Mutations in a minibinder for an HD superfamily phosphohydrolase

The site on this target mixes exposed hydrophobic side chains with charged groups and backbone atoms that can accept or donate hydrogen bonds. A binder has to cover the nonpolar surface without stranding polar groups, which give up their water when buried. The target is a metal-dependent HD superfamily phosphohydrolase from Aspidochirotida, possibly a single domain of it, and the binder has 69 residues.

Target sequence: MTTVMMDICQRITSLLPGGNPDWMQQIENYYNESTRYYHTLDHVCCMFKQMDRVLDKLEDTEAVSWAIVFHDIIYDPEKSNNELKSAQLFQTFAVECLNHWSKDRVQKVVDWILATQSHTVPDEHCSDLLFFLDLDLQVLGWPEADYDMYSNQIRKEYSFVPEDVFNQKRPQVMIIT

Starting binder: VEELVEEIEKILEKYPDDKNEVLLFFALLIRALRREHKKYGHPYPPNKFFKFLRKLIKKLQSLGFKVII

The predicted pose of the binder on its target:
């Protein structure tokens, strides 16, 4: 386990009521799936690092934290319902571990996870949603070498898709230096 | 970069479904974000460039592209 993995696991454990080793193990098991190259705990860690830069601007830091942890927890490139399944898993988690949360607070995080499907913002929203979505989009602004690594990682996750189909469906980004 | 965003919005109002133009603008905005990152570090969320980027992502997906984040 790398230092990055140890730090993020400790961070998530500190958020879990009572530490809850069973849920921590489930979170780890999902993000450690052998088919994942980009959508790992490193992606989650990157989002937490940027969230830490804006903690004083967040209205509900705990909600943003759980949205980050759960938004990609279900990720199967062959399916079109990953965000729905991830939100459903969060709802199960909230029933078991966040029973002191209001239904509205739980629903807010569910809606935020669903919003990652298209990165669309509803007319009525709070500022935390904008922070959360931008944390997810940060990879698009990374330096060229890091962006190329992300692009290669995504290609590996979609290795079952023929090259010509993949290139037709995913936007190609030309870097002009 | 703000001038680039304003110009892109004007062109998209005229040619909203031109796949090549939308792809070009997506690439130009990504390049602008990388210059901001190089100069100032990761963009500070929430960010007006990410706001416009979300609009482009929505448009690309409506044109049949898949933006994977």
């Amino acid at each position: 386990m790398t230092t990055v993995m140890m730090d993020i696991c400790q961070r998530i454990t500190s958020l879990l009521p009572g530490g809850n080793p069973d849920w921590m193990q489930q979170i780890e098991n999902y993000y450690n799936e052998s088919t994942r190259y980009y959508h790992t705990l490193d992606h989650v860690c990157c989002m937490f690092k940027q969230m830490d830069r804006v903690l004083d601007k967040l209205e509900d830091t705990e909600a943003v934290s759980w949205a980050i942890v759960f938004h990609d927890i279900i990720y199967d490139p062959e399916k079109s319902n990953n965000e729905l399944k991830s939100a459903q898993l969060f709802q199960t988690f909230a029933v078991e571990c966040l029973n002191h949360w209001s239904k509205d607070r739980v629903q807010k995080v569910v809606d935020w996870i669903l919003a990652t499907q298209s990165h669309t913002v509803p007319d009525e929203h709070c500022s935390d949603l904008l922070f959360f979505l931008d944390l997810d989009l940060q990879v698009l602004g990374w330096p060229e070498a890091d962006y190329d690594m992300y692009s290669n990682q995504i290609r590996k996750e979609y290795s079952f898709v023929p090259e010509d189909v993949f290139n037709q469906k995913r936007p190609q980004v030309m870097i002009i230096t | 970069v703000e001038e680039l965003v304003e110009e892109i919005e004007k062109i998209l109002e005229k040619y909203p479904d031109d796949k090549n133009e939308v792809l070009l603008f997506f690439a130009l905005l990504i390049r602008a974000l990388r210059r901001e990152h190089k100069k100032y570090g990761h963009p500070y969320p929430p960010n007006k460039f990410f706001k416009f980027l979300r609009k482009l992502i929505k448009k690309l997906q409506s044109l049949g592209f898949k933006v994977i984040i």

All structures and effects on binding described here come from computed models of the complex, not from measurement. Each variant is compared with the parent sequence, the best design up to that point. Mutations are always in the binder, and target residues are identified as such.

1. I30Q, in the binder's second helix, comes out ahead in the prediction. The isoleucine packs against target L140 and V173, whereas the glutamine hydrogen-bonds to the backbone of target L140 and rests against target Y147. An amide probably suits this spot because it can pair with an exposed backbone group while still offering some packing surface. I30Q enters the parent sequence.

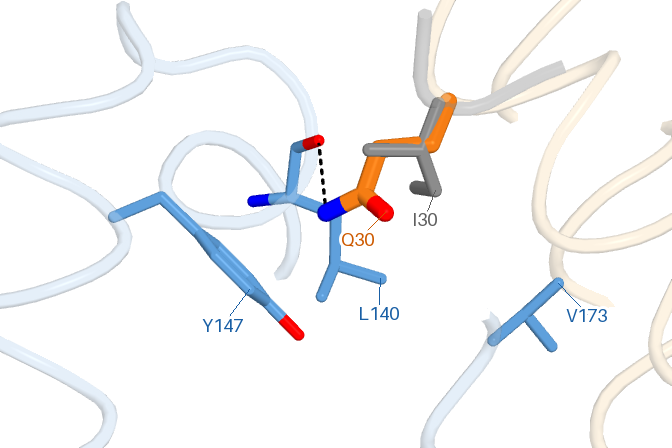
I30Q near target L140, Y147 and V173, with the old side chain in gray, the new one in orange and target residues in blue. Here and below, any dashes link polar atoms that lie close in one sampled model; a bond that most other predictions lack is treated as absent in the text.

2. I68Q, in the C-terminal tail, falls far behind in the prediction. I68 lies against target I154 and Y158, and its backbone hydrogen-bonds to target Y150. The variant has no reliable modelled placement, which suggests that this hydrophobic patch needs a nonpolar partner. I68 stays.

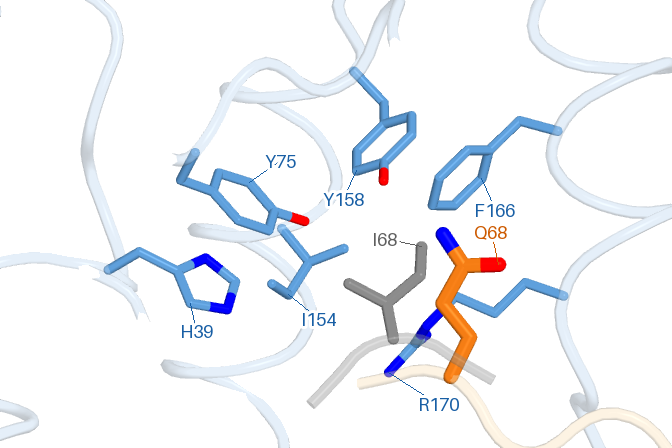
I68Q laid onto the parent's pose, with target H39, Y75, I154, Y158, F166 and R170.

3. With L33S, in the second helix, the design comes out behind. Leucine covers target G141, which serine only grazes, and binder R34 loses its hydrogen bond to the backbone of target W142. Glycine has no side chain to offer, so the binder probably has to supply the bulk here. Leucine is retained.

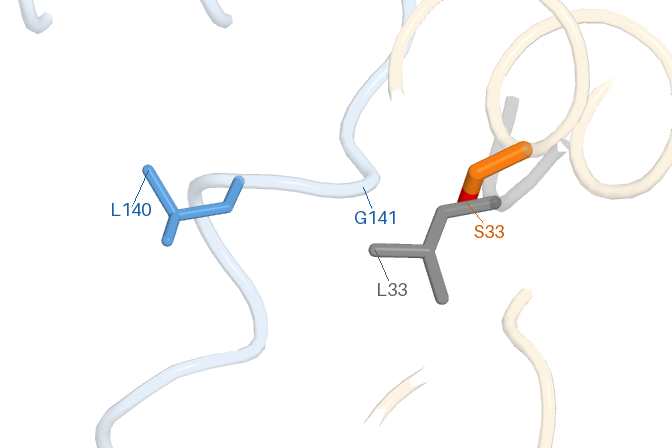
L33S beside target L140 and G141.

4. Combining R54I in the third helix with K66R in the tail puts the variant far behind, with no dependable pose. R54 forms a salt bridge with target D134 and lies along target H119, V121, L133 and L137. K66 touches target Y158 and pairs backbone to backbone with target K169. Losing the salt bridge is the likelier cause, since K66R conserves charge, but the effects are not separated. Neither is kept.

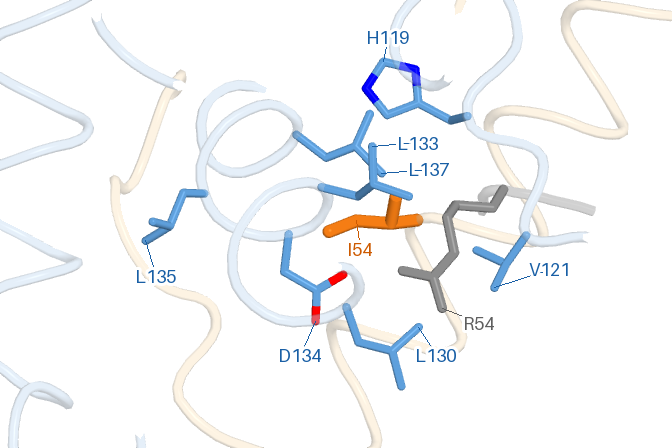
R54I laid onto the parent's pose, with target H119, V121, L130, L133, D134, L135 and L137.

5. R54E with L60F, both in the third helix, also lands far behind and cannot be placed with confidence. Glutamate would put a negative charge beside target D134, and phenylalanine may crowd target P171, where L60 sits. The result again points to a need for R54, although a second mutation clouds that inference. The parent sequence stands.

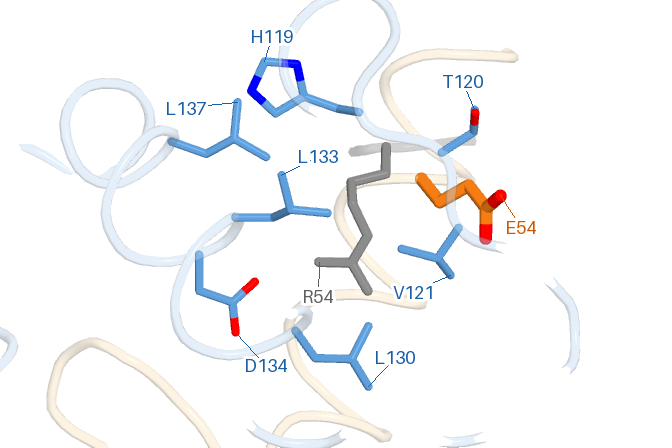
R54E with target H119, T120, V121, L130, L133, D134 and L137.

6. The prediction places R34Q with I69V ahead. In the second helix, Q34 preserves the arginine's hydrogen bond to the backbone of target W142 and adds packing on target G141. At the C-terminus, V69 keeps the backbone hydrogen bond to target H39 and the packing on target L137 and L140, but trades target D136 for V139. Shorter side chains may fit more snugly, though neither can be credited alone. Both are carried forward.

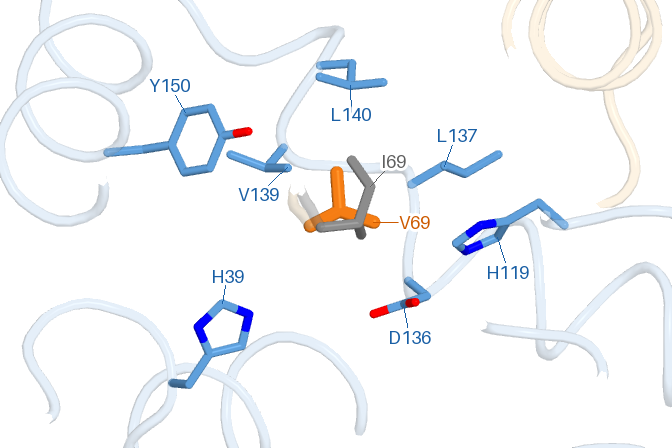
I69V with target H39, H119, D136, L137, V139, L140 and Y150.

7. P43L and P46N, in the loop between the second and third helices, together come out ahead. P43 has no lasting target contact, whereas L43 packs on target Q138 and G141 and hydrogen-bonds to that glutamine through its backbone. N46 retains the proline's packing on target L130 and F131 and adds a backbone hydrogen bond to target D134. Proline lacks a backbone NH, so replacing it plausibly supplies new donors. Both mutations join the parent sequence.

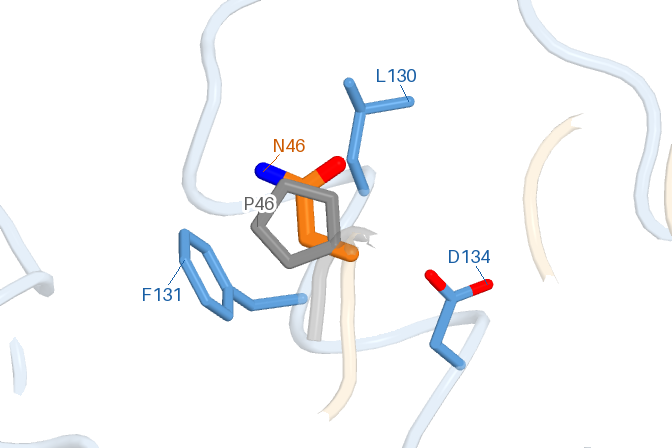
P46N with target L130, F131 and D134.

8. F26I with L28T, both in the second helix, finishes far behind, and the binder shifts on the target. F26 covers target L140 and P171, but I26 meets target I175 instead. L28 only brushes target I175, and T28 has no steady partner. Binder Q30 also loses its hydrogen bond to target L140. The aromatic ring may hold this helix in register, though L28T could contribute. Both are discarded.

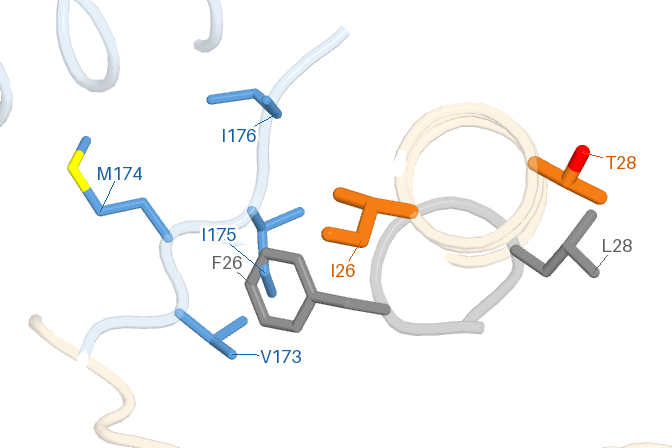
F26I and L28T, with the old binder laid onto the new pose, near target V173, M174, I175 and I176.

9. The loop mutations Y44W and N47L leave the design far behind in the prediction. Y44 has no stable contact, while W44 hydrogen-bonds to the backbone of target Q50 and packs on target Q50, R53, V54, L135 and Q138. L47 loses the asparagine's faint contact with target D134. Farther away, binder L23, F26 and A27 lose packing around target P171 and V173. The local gains may come at the expense of the overall fit, and neither mutation is kept.

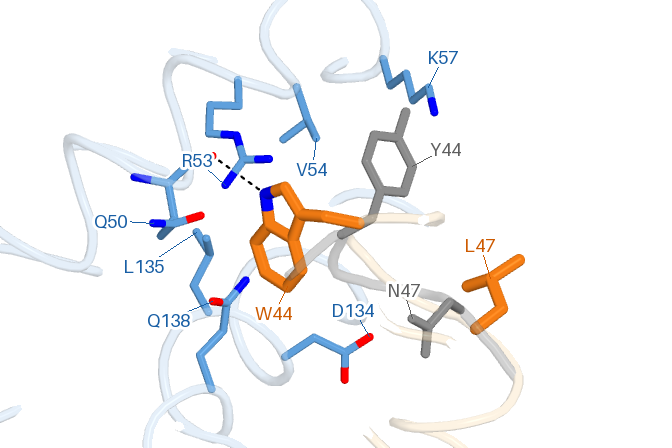
Y44W and N47L with target Q50, R53, V54, K57, D134, L135 and Q138.

10. A32V with Y40N, both in the second helix, comes out ahead. Neither position steadily touches the target before or after. Binder Q30 now hydrogen-bonds to target Y147 instead of packing on it, while binder L43 loses its backbone hydrogen bond. These contacts do not clearly explain the gain. Both mutations are adopted.

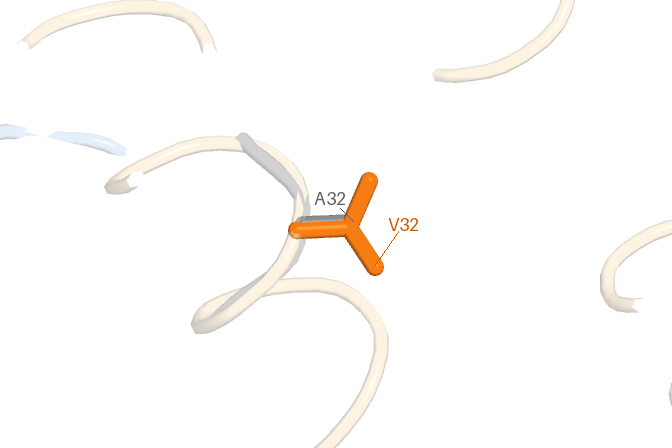
A32V, with no target residue close enough to be drawn.

11. Restoring a loop proline with L43P, alongside Q61N in the third helix, puts the variant behind. P43 gives up the leucine's packing on target Q138 and G141 and only skims target R53. N61 keeps the glutamine's hydrogen bond to the backbone of target S118, so the lost packing is the more plausible cause. The parent sequence is unchanged.

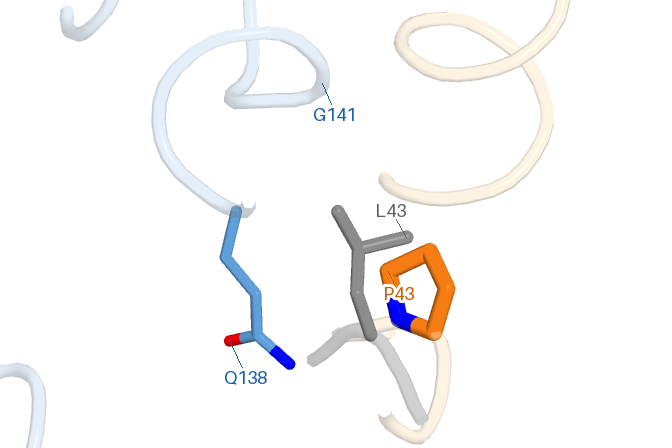
L43P with target Q138 and G141.

12. E2D with Q61E comes out behind. Position 2, in the first helix, stays clear of the target. E61 still touches target S118 but loses the hydrogen bond, perhaps because a carboxylate cannot donate to a backbone carbonyl as an amide can. Binder L23 and F26 also lose contact with target P171. Neither mutation is retained.

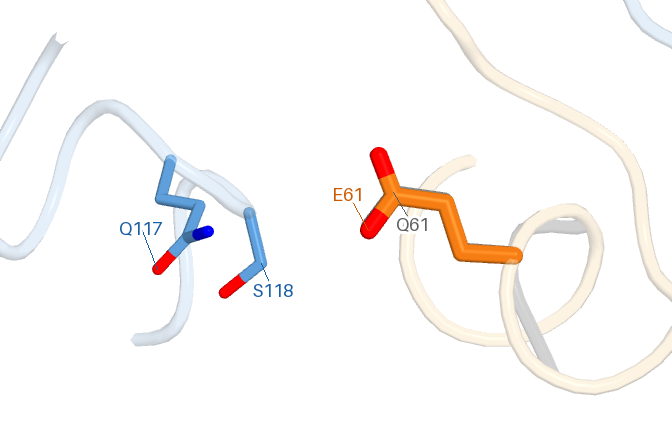
Q61E with target Q117 and S118.

13. Paired with F50A in the third helix, L43P again falls behind. F50 spans target D134, L137 and Q138, whereas alanine reaches only the aspartate. P43 once more lets go of target Q138 and G141. Both mutations uncover the same stretch of target, which probably accounts for the loss. L43 and F50 remain.

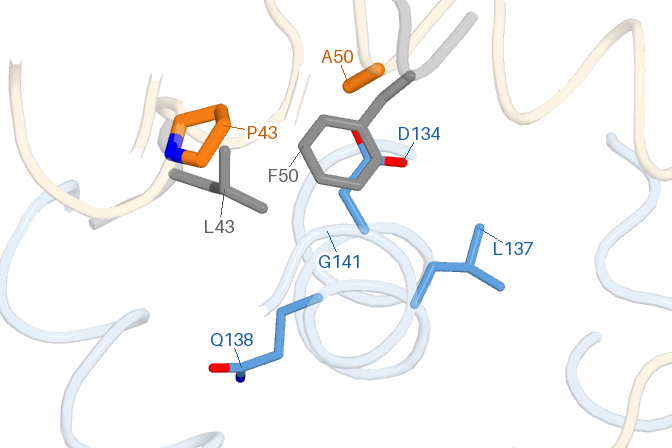
F50A and L43P with target D134, L137, Q138 and G141.

14. E36S with H37Y, in the second helix, comes out about level with the parent sequence. Position 36 makes no steady contact in either form. Y37 keeps the histidine's packing on target P143 and extends to target W142, so either ring seems acceptable here. Neither mutation is carried forward.

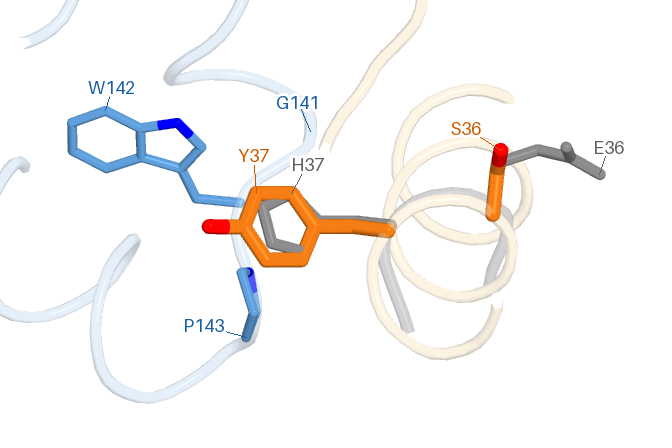
H37Y and E36S with target G141, W142 and P143.

15. The prediction puts R31V, in the second helix, with F50Y behind. R31 grazes target T177, and V31 grazes target R170. Y50 has the same partners as F50. Elsewhere, binder Q30 loses its hydrogen bond to target Y147, and binder L60 and F65 leave target P171, with the phenylalanine moving to target V173 and I175. This rearrangement may be the cost, and both mutations are dropped.

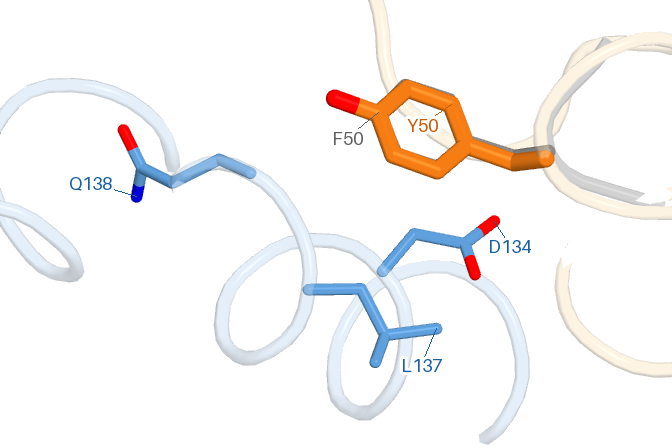
F50Y with target D134, L137 and Q138.

16. F50Y alone comes out behind, so it can lower the predicted result without R31V. The ring still packs on target D134, L137 and Q138, but binder L43 loses contact with target Q138. The added hydroxyl may crowd this area or be buried without a partner. Phenylalanine stays.

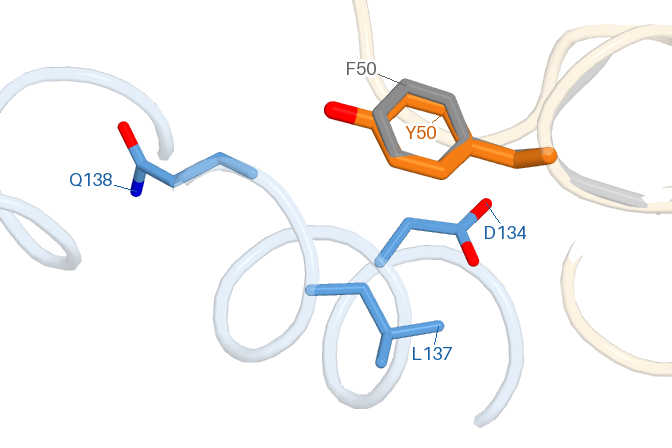
The single mutation F50Y beside target D134, L137 and Q138.

17. Y44E, in the loop, finishes about even in the prediction. The tyrosine has no steady partner, while the glutamate forms a salt bridge with target K57. Such a pair may gain little if it must compete with surrounding water. The mutation is not adopted.

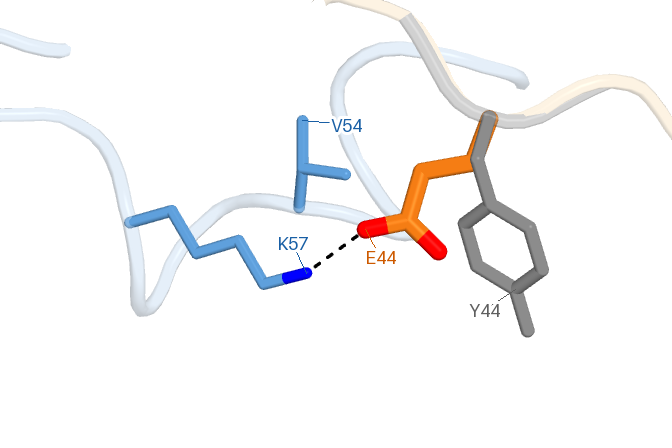
Y44E with target V54 and K57.

The best design is variant 10, which carries I30Q, A32V, R34Q, Y40N, P43L, P46N and I69V. Its modelled interface is confident, and it comes out far ahead of the starting binder in the prediction.

Final binder: VEELVEEIEKILEKYPDDKNEVLLFFALLQRVLQREHKKNGHLYPNNKFFKFLRKLIKKLQSLGFKVIV

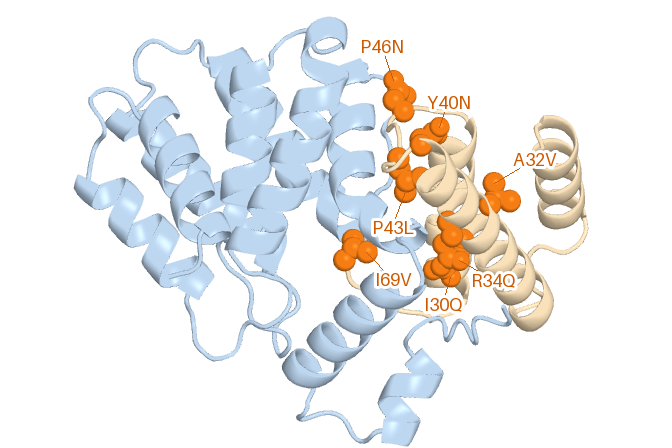
The final complex, with the target in pale blue, the binder in pale orange and side chains that differ from the start as orange spheres.

The predictions favor nonpolar cover over the target's hydrophobic patches. Binder I68 lies on target I154 and Y158, F26 on target L140 and P171, F50 on target L137 and its neighbors, and L33 and L43 on target G141. Among these, positions 33, 50 and 68 have support from single mutations, and the others only from pairs.

Between those patches, the models favor matched polar groups. Binder Q30 bonds to the backbone of target L140 and to target Y147, Q34 to the backbone of target W142, and Q61 to that of target S118, while R54 supplies a positive charge opposite target D134. The binder's own backbone also contributes, through N46 in the loop and K66, I68 and V69 in the tail.

The predictions argue against glutamine at binder position 68, serine at 33 and tyrosine at 50. Less directly, they discourage replacing R54 or F26, shrinking F50, and placing proline at 43 or glutamate at 61. Variants that add contacts at 37 or 44 bring no predicted gain, so preserving the fit across the whole site appears to matter more than adding contacts.